Q: The target is cytokinin riboside 5'-monophosphate phosphoribohydrolase from Campylobacterales, or possibly one domain of it: MTECTEEIIEKNKIADDFNCSEKIFDNVKNCVTFFGSARTSQDKKICDLAEKLAFNLASKNINIVTGGGGGIMEAANRGAFKAKTVESIGLNILIPQEQRLNPYTTRNHTFNYFFSRKYMLVKHSSACVVFPGGYGTLDELFEIIILVQTKKLQNLKIYLYGTNFWRDLISFIENTLLKEGMINKSELEVFTLTDDLEFIEKDILKLFN

The starting design is a 70-residue minibinder: SDFFDKLSMDDFRLFYAMFFPAFEDSEDKELLERFRRAVDSGDDSSDNREKLKDLLLDLFERDVKMQEQQ

The predicted pose of the binder on its target:
Amino acid sequence: MTECTEEIIEKNKIADDFNCSEKIFDNVKNCVTFFGSARTSQDKKICDLAEKLAFNLASKNINIVTGGGGGIMEAANRGAFKAKTVESIGLNILIPQEQRLNPYTTRNHTFNYFFSRKYMLVKHSSACVVFPGGYGTLDELFEIIILVQTKKLQNLKIYLYGTNFWRDLISFIENTLLKEGMINKSELEVFTLTDDLEFIEKDILKLFN
Amino acid sequence: SDFFDKLSMDDFRLFYAMFFPAFEDSEDKELLERFRRAVDSGDDSSDNREKLKDLLLDLFERDVKMQEQQ
């Protein structure tokens, strides 16, 4: 394939990611995105908690968005799916290691690129709930922190669930980044760290009233 | 209708914030500056919107190529 032909094919695949995934959100309002580990076994309590929060939000007519994979994403989609009143949205990408679409989505799209998926994971949501996870979760977390900090998505609410899990990261942010002047104190206020799922639910519901 | 036809100028600025801050320090800086000027012009004509779509796709294609070289 010539360089010019490859360029046209690449641009078409990029455009397809955005065009096809935007249709997933036709007539969809009031979205919340869940982030978290793709690897957490479904029998773990943390998955039950993610499922319960997603079910409670969905029962109040809030659509749930995830990256469509396993672990926390599957649990959140399962909660939304069980509510039967909203869309359970999976925005997945196939990679060699194992990411497959979980069985609890009502609308889904498989992306060609990570950047288009990342955009669609946050564009339509008013809040993100971030459960414990690995580097993929950290990547999404810092992306949304920067977007809120720079006022590009200043109405987006960010909730970190699991104070014991996040403690060392928050300590580094406070005791190194802030202390060394790499961020200011107001930039710590872009997210809420808590173990209180009822608080998260009630606070999110205020965004849609 | 086409996703890109529905984007506001603020939506185009969001793409910049999410994906292209590293371009300010790269050989593709001039491509980024052309995109920013087209957004900042405030020109909502079909010609400028097609230009914005083309520039955005060029920027993403460059981003894909840079990641593949790593």

Where on the target does it sit?

A: On a mostly helical site. Target residues I14, A15, F18, Y113, F115, Y119, M120, I146 and L147 offer nonpolar and aromatic surface, while E7, E10, K11, N19, E22, D26, K123, E143 and T150 supply polar and charged groups. The binder meets them with its opening loop and helices 1 and 3. All structures and outcomes here are computed rather than measured. Each step is compared with the template, meaning the best design so far.

Q: How should the F19->L + E27->P variant rank against the starting template in binding the target?

A: About level, by prediction. Binder F19, in helix 1, rests against target F115 and Y119, whereas leucine finds no lasting contact. Binder position 27 lies in a loop and stays clear of the target either way. The contacts don't explain why losing the ring costs so little. Neither substitution is kept.

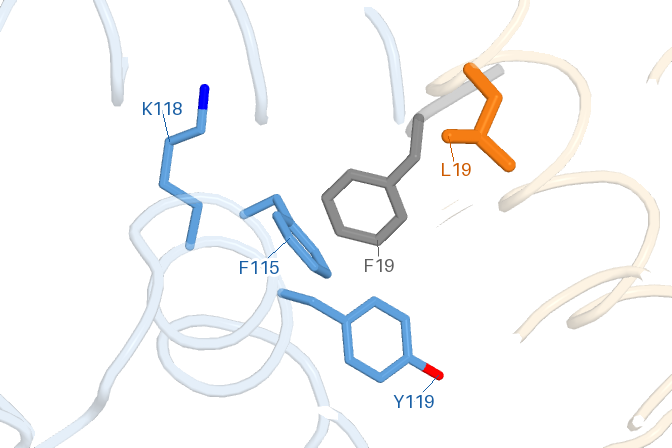
Binder F19->L, with the old side chain in gray, the new one in orange, and target F115, K118 and Y119 in blue. In every panel, a dashed line is a polar contact in that particular model; the description keeps to bonds found in a majority of the models.

Q: What's the likely effect of F3->H + E61->D?

A: Likely a large loss in binding, so the template stays. Binder F3, in the opening loop, nestles among target F18, N19, E22 and Y119, and binder E61, in helix 3, lies against target E7, E10 and K11. The variant cannot be placed reliably. A more polar ring and a shorter acid may both pack less well, but their effects can't be separated.

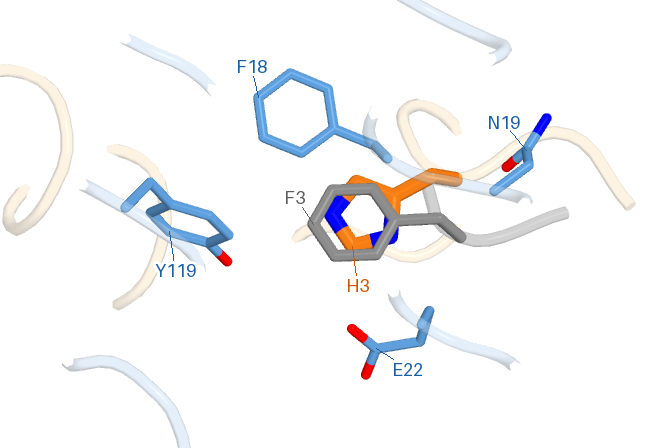
Binder F3->H with target F18, N19, E22 and Y119.

Q: If we swap in D11->Y, does the binder hold onto the target any differently?

A: Yes, it is predicted to lose hold. Binder D11, in helix 1, forms a salt bridge with target K123, which neutral tyrosine cannot do. The variant's position is too uncertain to show whether that is the cause. Aspartate stays.

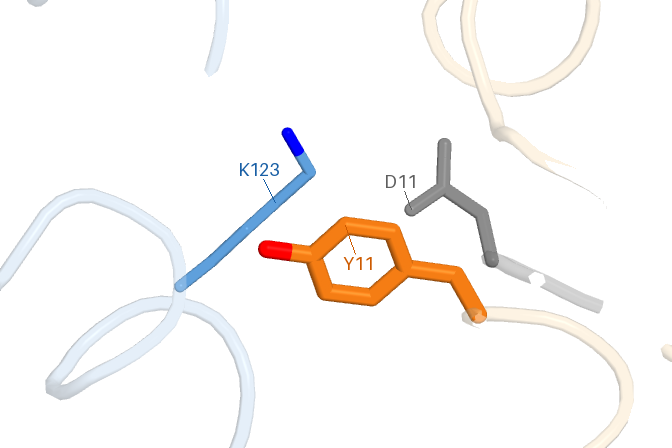
Binder D11->Y with target K123.

Q: Is binding gained or reduced with M18->V + F19->Y?

A: Gained, the prediction says. In helix 1, binder M18 stretches across target K118, Y119, E143 and L147, while the compact valine sits against target T150. Binder Y19 keeps a ring on target Y119, gives up F115 and adds a hydrogen bond to E143. The binder's opening loop also picks up contacts, with F3 reaching target M120 and K6 reaching target E22, although binder D11 loses its salt bridge and binder L14 and F15 shed some packing.

The shorter valine may make room for tyrosine's hydroxyl to reach the acid, but neither substitution is tested alone. Both enter the template.

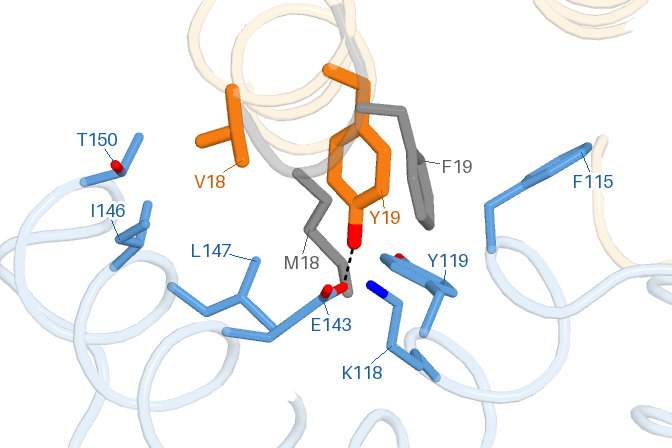
Binder M18->V + F19->Y with target F115, K118, Y119, E143, I146, L147 and T150.

Q: Is E61->L likely to be harmful to binding?

A: No, likely beneficial. Binder E61 puts a negative charge close to target E7. Leucine lies against the same target residues, E7, E10 and K11, without that charge. Even charged side chains have nonpolar stems, so leucine probably preserves the packing while relieving the repulsion. It joins the template.

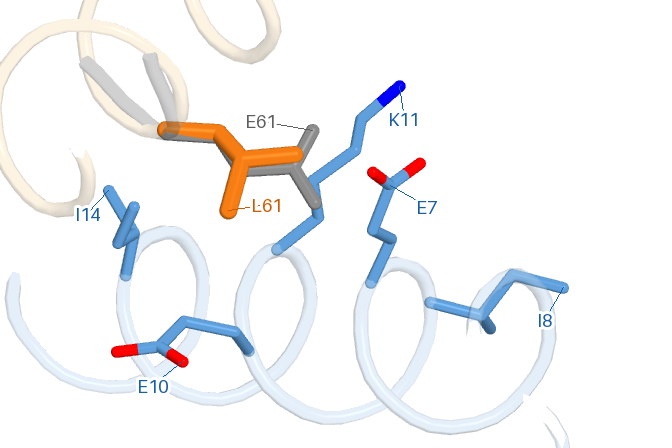
Binder E61->L with target E7, I8, E10, K11 and I14.

Q: Were the binder to carry D2->Y + Y19->R, how would it fare relative to the template?

A: Likely worse. In the opening loop, binder D2 simply leans on target N19, whereas Y2 hydrogen-bonds to it through the backbone, touches target E22 and K23, and hydrogen-bonds to target D26. Meanwhile, binder R19 reaches only target F115, abandoning tyrosine's packing against Y119 and L147 and its hydrogen bond to E143. The losses at position 19 may outweigh the loop's gains, though the pair leaves that unproven. Both are dropped.

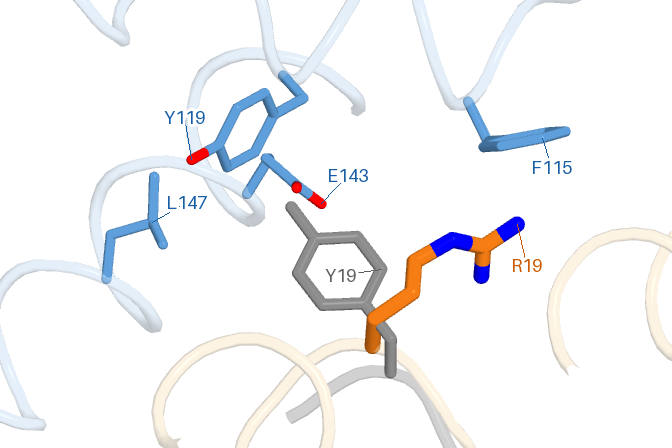
Binder Y19->R with target F115, Y119, E143 and L147.

Q: Where should V64->A rank against the template?

A: Below it in predicted binding. Binder V64, in helix 3, touches the rings of target Y113 and F115, and alanine retains only Y113. Valine's extra methyl groups probably fill space against this aromatic patch, and it remains in the template.

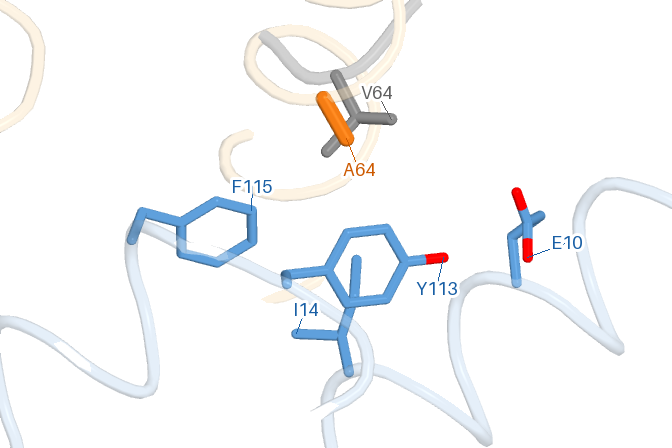
Binder V64->A with target E10, I14, Y113 and F115.

Q: What effect is expected from F15->M?

A: Likely no real change in binding. Binder F15, in helix 1, lies against target Y119, and so does methionine. A flexible nonpolar chain seems able to stand in for the ring here. The template keeps phenylalanine.

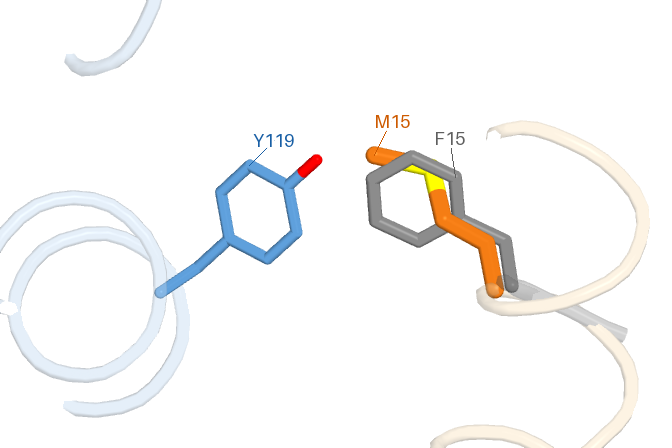
Binder F15->M with target Y119.

Q: If we swap D11->Y into the present template, does the binder hold on any differently?

A: Yes, its predicted hold is far weaker. Binder D11 now only grazes target K123, and tyrosine settles against target L153 instead. Binder F3 gains contact with target K123 and binder Y19 packs against target E143, but binder F4 loses target N19 and binder K6 loses its salt bridge to target E22.

Tyrosine fares poorly whether or not the template has a salt bridge to target K123, so that bridge can't be the whole explanation. Its bulk may shift how the binder sits. It is not kept.

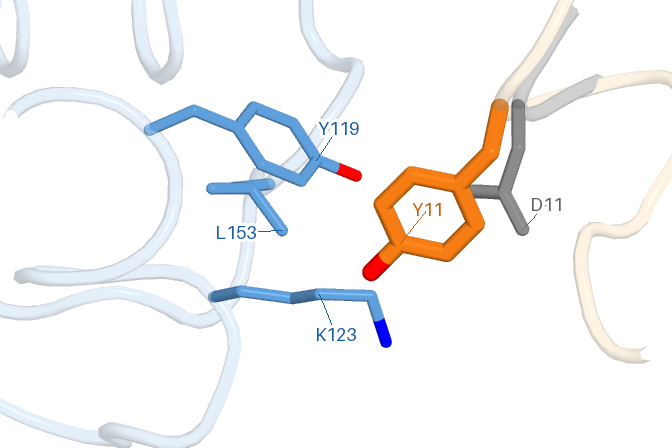
Binder D11->Y with target Y119, K123 and L153.

Q: Is binding gained or reduced with F3->K + D10->R?

A: Sharply reduced in the prediction, with no dependable placement on the target. Binder F3 fits among target F18, N19, E22, Y119 and M120, while binder D10, in helix 1, just brushes target L153. Putting a charge where that ring sits is the more plausible cause, although arginine may contribute. The template is unchanged.

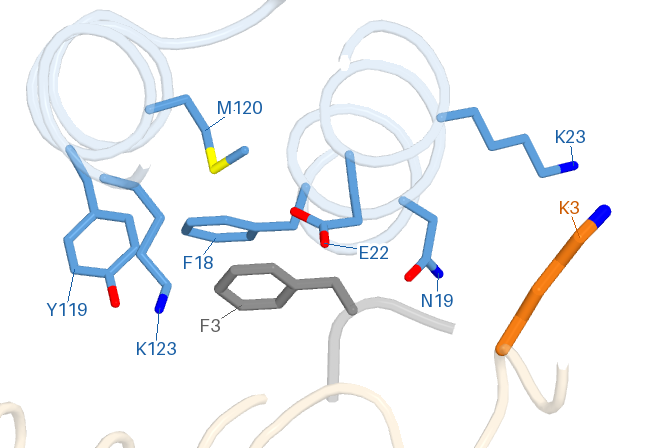
Binder F3->K, laid onto the earlier design's pose, with target F18, N19, E22, K23, Y119, M120 and K123.

Q: Is E27->P + F60->H likely to harm binding?

A: Yes, likely very harmful. Binder position 27 again makes no lasting contact before or after. Binder F60, in helix 3, sits against target I14, F18 and F115; histidine keeps I14 and F115 but trades F18 for Y113. Binder K65 also loses touch with target E7. The polar ring may suit this nonpolar patch poorly, though this step alone can't clear the proline. Neither is kept.

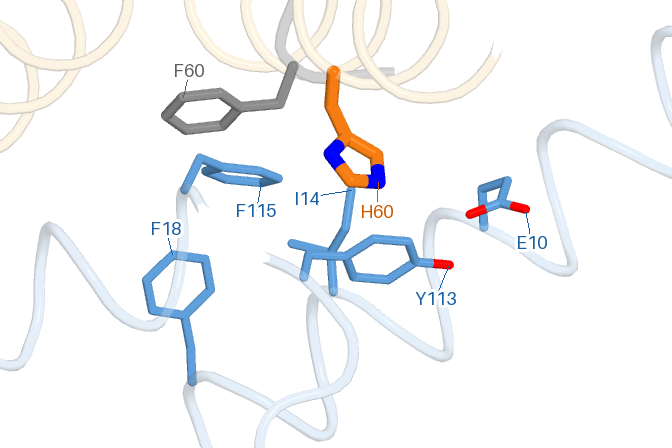
Binder F60->H with target E10, I14, F18, Y113 and F115.

Q: Were the binder to carry F60->H alone, how would it fare?

A: Likely far worse than the template, which keeps F60. No reliable arrangement emerges, so there are no new contacts to read. Histidine is thus enough for a large predicted loss without the proline, supporting the idea that target I14, F18 and F115 prefer a hydrophobic partner.

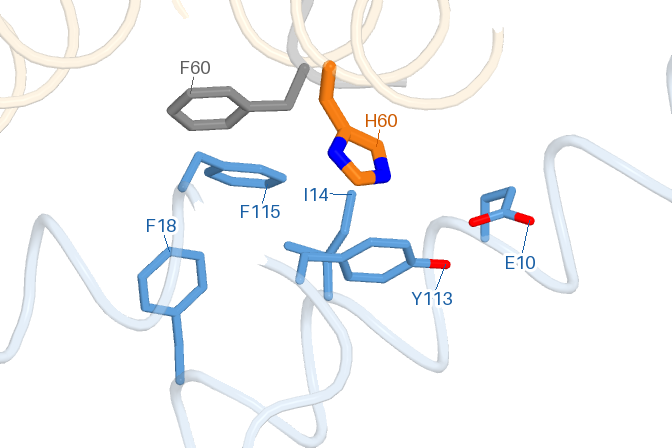
Binder F60->H beside target E10, I14, F18, Y113 and F115.

Q: How should K6->R + D63->M be ranked against the template?

A: Above it in predicted binding. In the opening loop, binder K6 lies along target E22 and forms a salt bridge with it. Arginine, with its broader charged group, keeps that and also bridges to target D26. In helix 3, binder D63 has no stable partner on the target, whereas methionine reaches target F115. The charge pairing, the added nonpolar contact or both could be responsible, and both substitutions are carried forward.

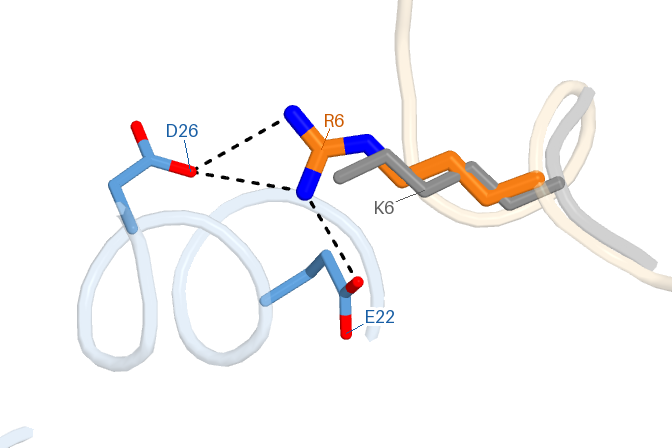
Binder K6->R with target E22 and D26.

Q: What's the likely effect of F15->M on this template?

A: Likely no real change. Either side chain rests on target Y119, and although binder V18 slips off target T150, predicted binding is about the same. Phenylalanine stays.

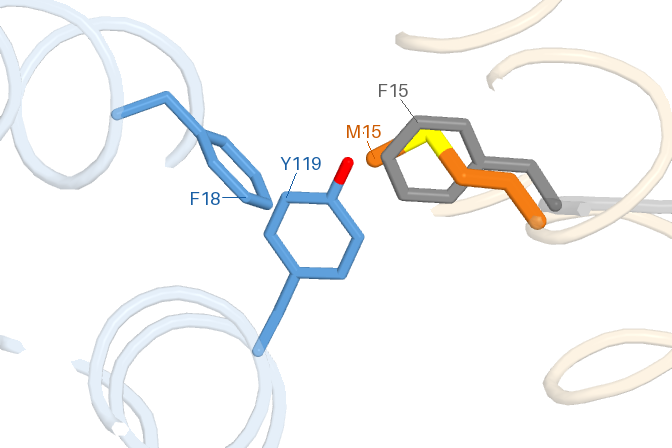
Binder F15->M with target F18 and Y119.

Q: If we swap in Q67->E + E68->K, does the binder's hold change?

A: Yes, it is expected to weaken. Both positions lie near the end of the binder's helix 3, and 67 has no steady partner in either form. Binder E68 sits near the like charge of target E10, and lysine turns that into a salt bridge. Binder K65 also gains a bridge to target E7, while binder V18 loses target I146. These mostly attractive changes don't explain the result, a reminder that new salt bridges need not improve a design. The pair is dropped.

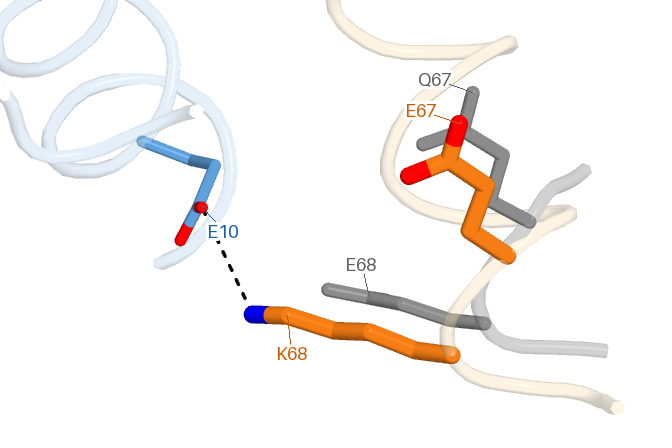
Binder Q67->E + E68->K with target E10.

Q: Is binding gained or reduced with F60->L + V64->A?

A: Reduced, by prediction. Binder L60 still touches target I14, F18 and F115, and binder A64 keeps target Y113 while exchanging E10 for F115. Binder D11, F15 and K65 gain contacts, but F3, F4 and R6 in its opening loop lose some packing. Smaller side chains may fill the same patch less snugly. Since V64->A alone is unfavorable on an earlier template, leucine's own effect is unclear. Neither is kept.

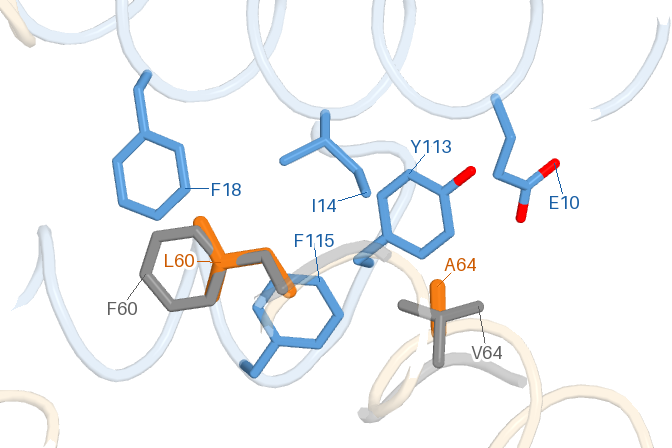
Binder F60->L + V64->A with target E10, I14, F18, Y113 and F115.

Q: Which design comes out best overall?

A: The one carrying K6->R + M18->V + F19->Y + E61->L + D63->M. Its interface is confidently modelled, and its predicted binding is far better than that of the start. Its sequence is: SDFFDRLSMDDFRLFYAVYFPAFEDSEDKELLERFRRAVDSGDDSSDNREKLKDLLLDLFLRMVKMQEQQ

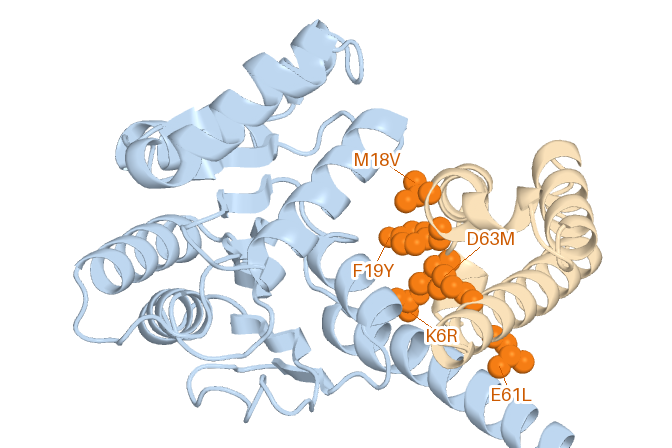
The whole final complex, with the target in pale blue, the binder in pale orange and the side chains that differ from the start as orange spheres.

Q: What does this target want from a binder?

A: The predictions favor hydrophobic rings at binder positions 3 and 60, the first against target F18, Y119 and M120, the second against target I14, F18 and F115. In helix 3 they also favor uncharged leucine at 61 beside target E7 and E10, and valine over alanine at 64 beside target Y113. Binder position 15 accepts phenylalanine or methionine against target Y119.

Other preferences are supported only as pairs. A compact valine at binder position 18, against target I146 and T150, goes with a tyrosine at 19 that hydrogen-bonds to target E143. An arginine at binder position 6, bridging target E22 and D26, goes with a methionine at 63 on target F115.

In the binder, the predictions argue against histidine at 60, tyrosine at 11 and alanine at 64. Less directly, because these come with other substitutions, they disfavor histidine or lysine at 3, arginine at 19, and glutamate at 67 together with lysine at 68.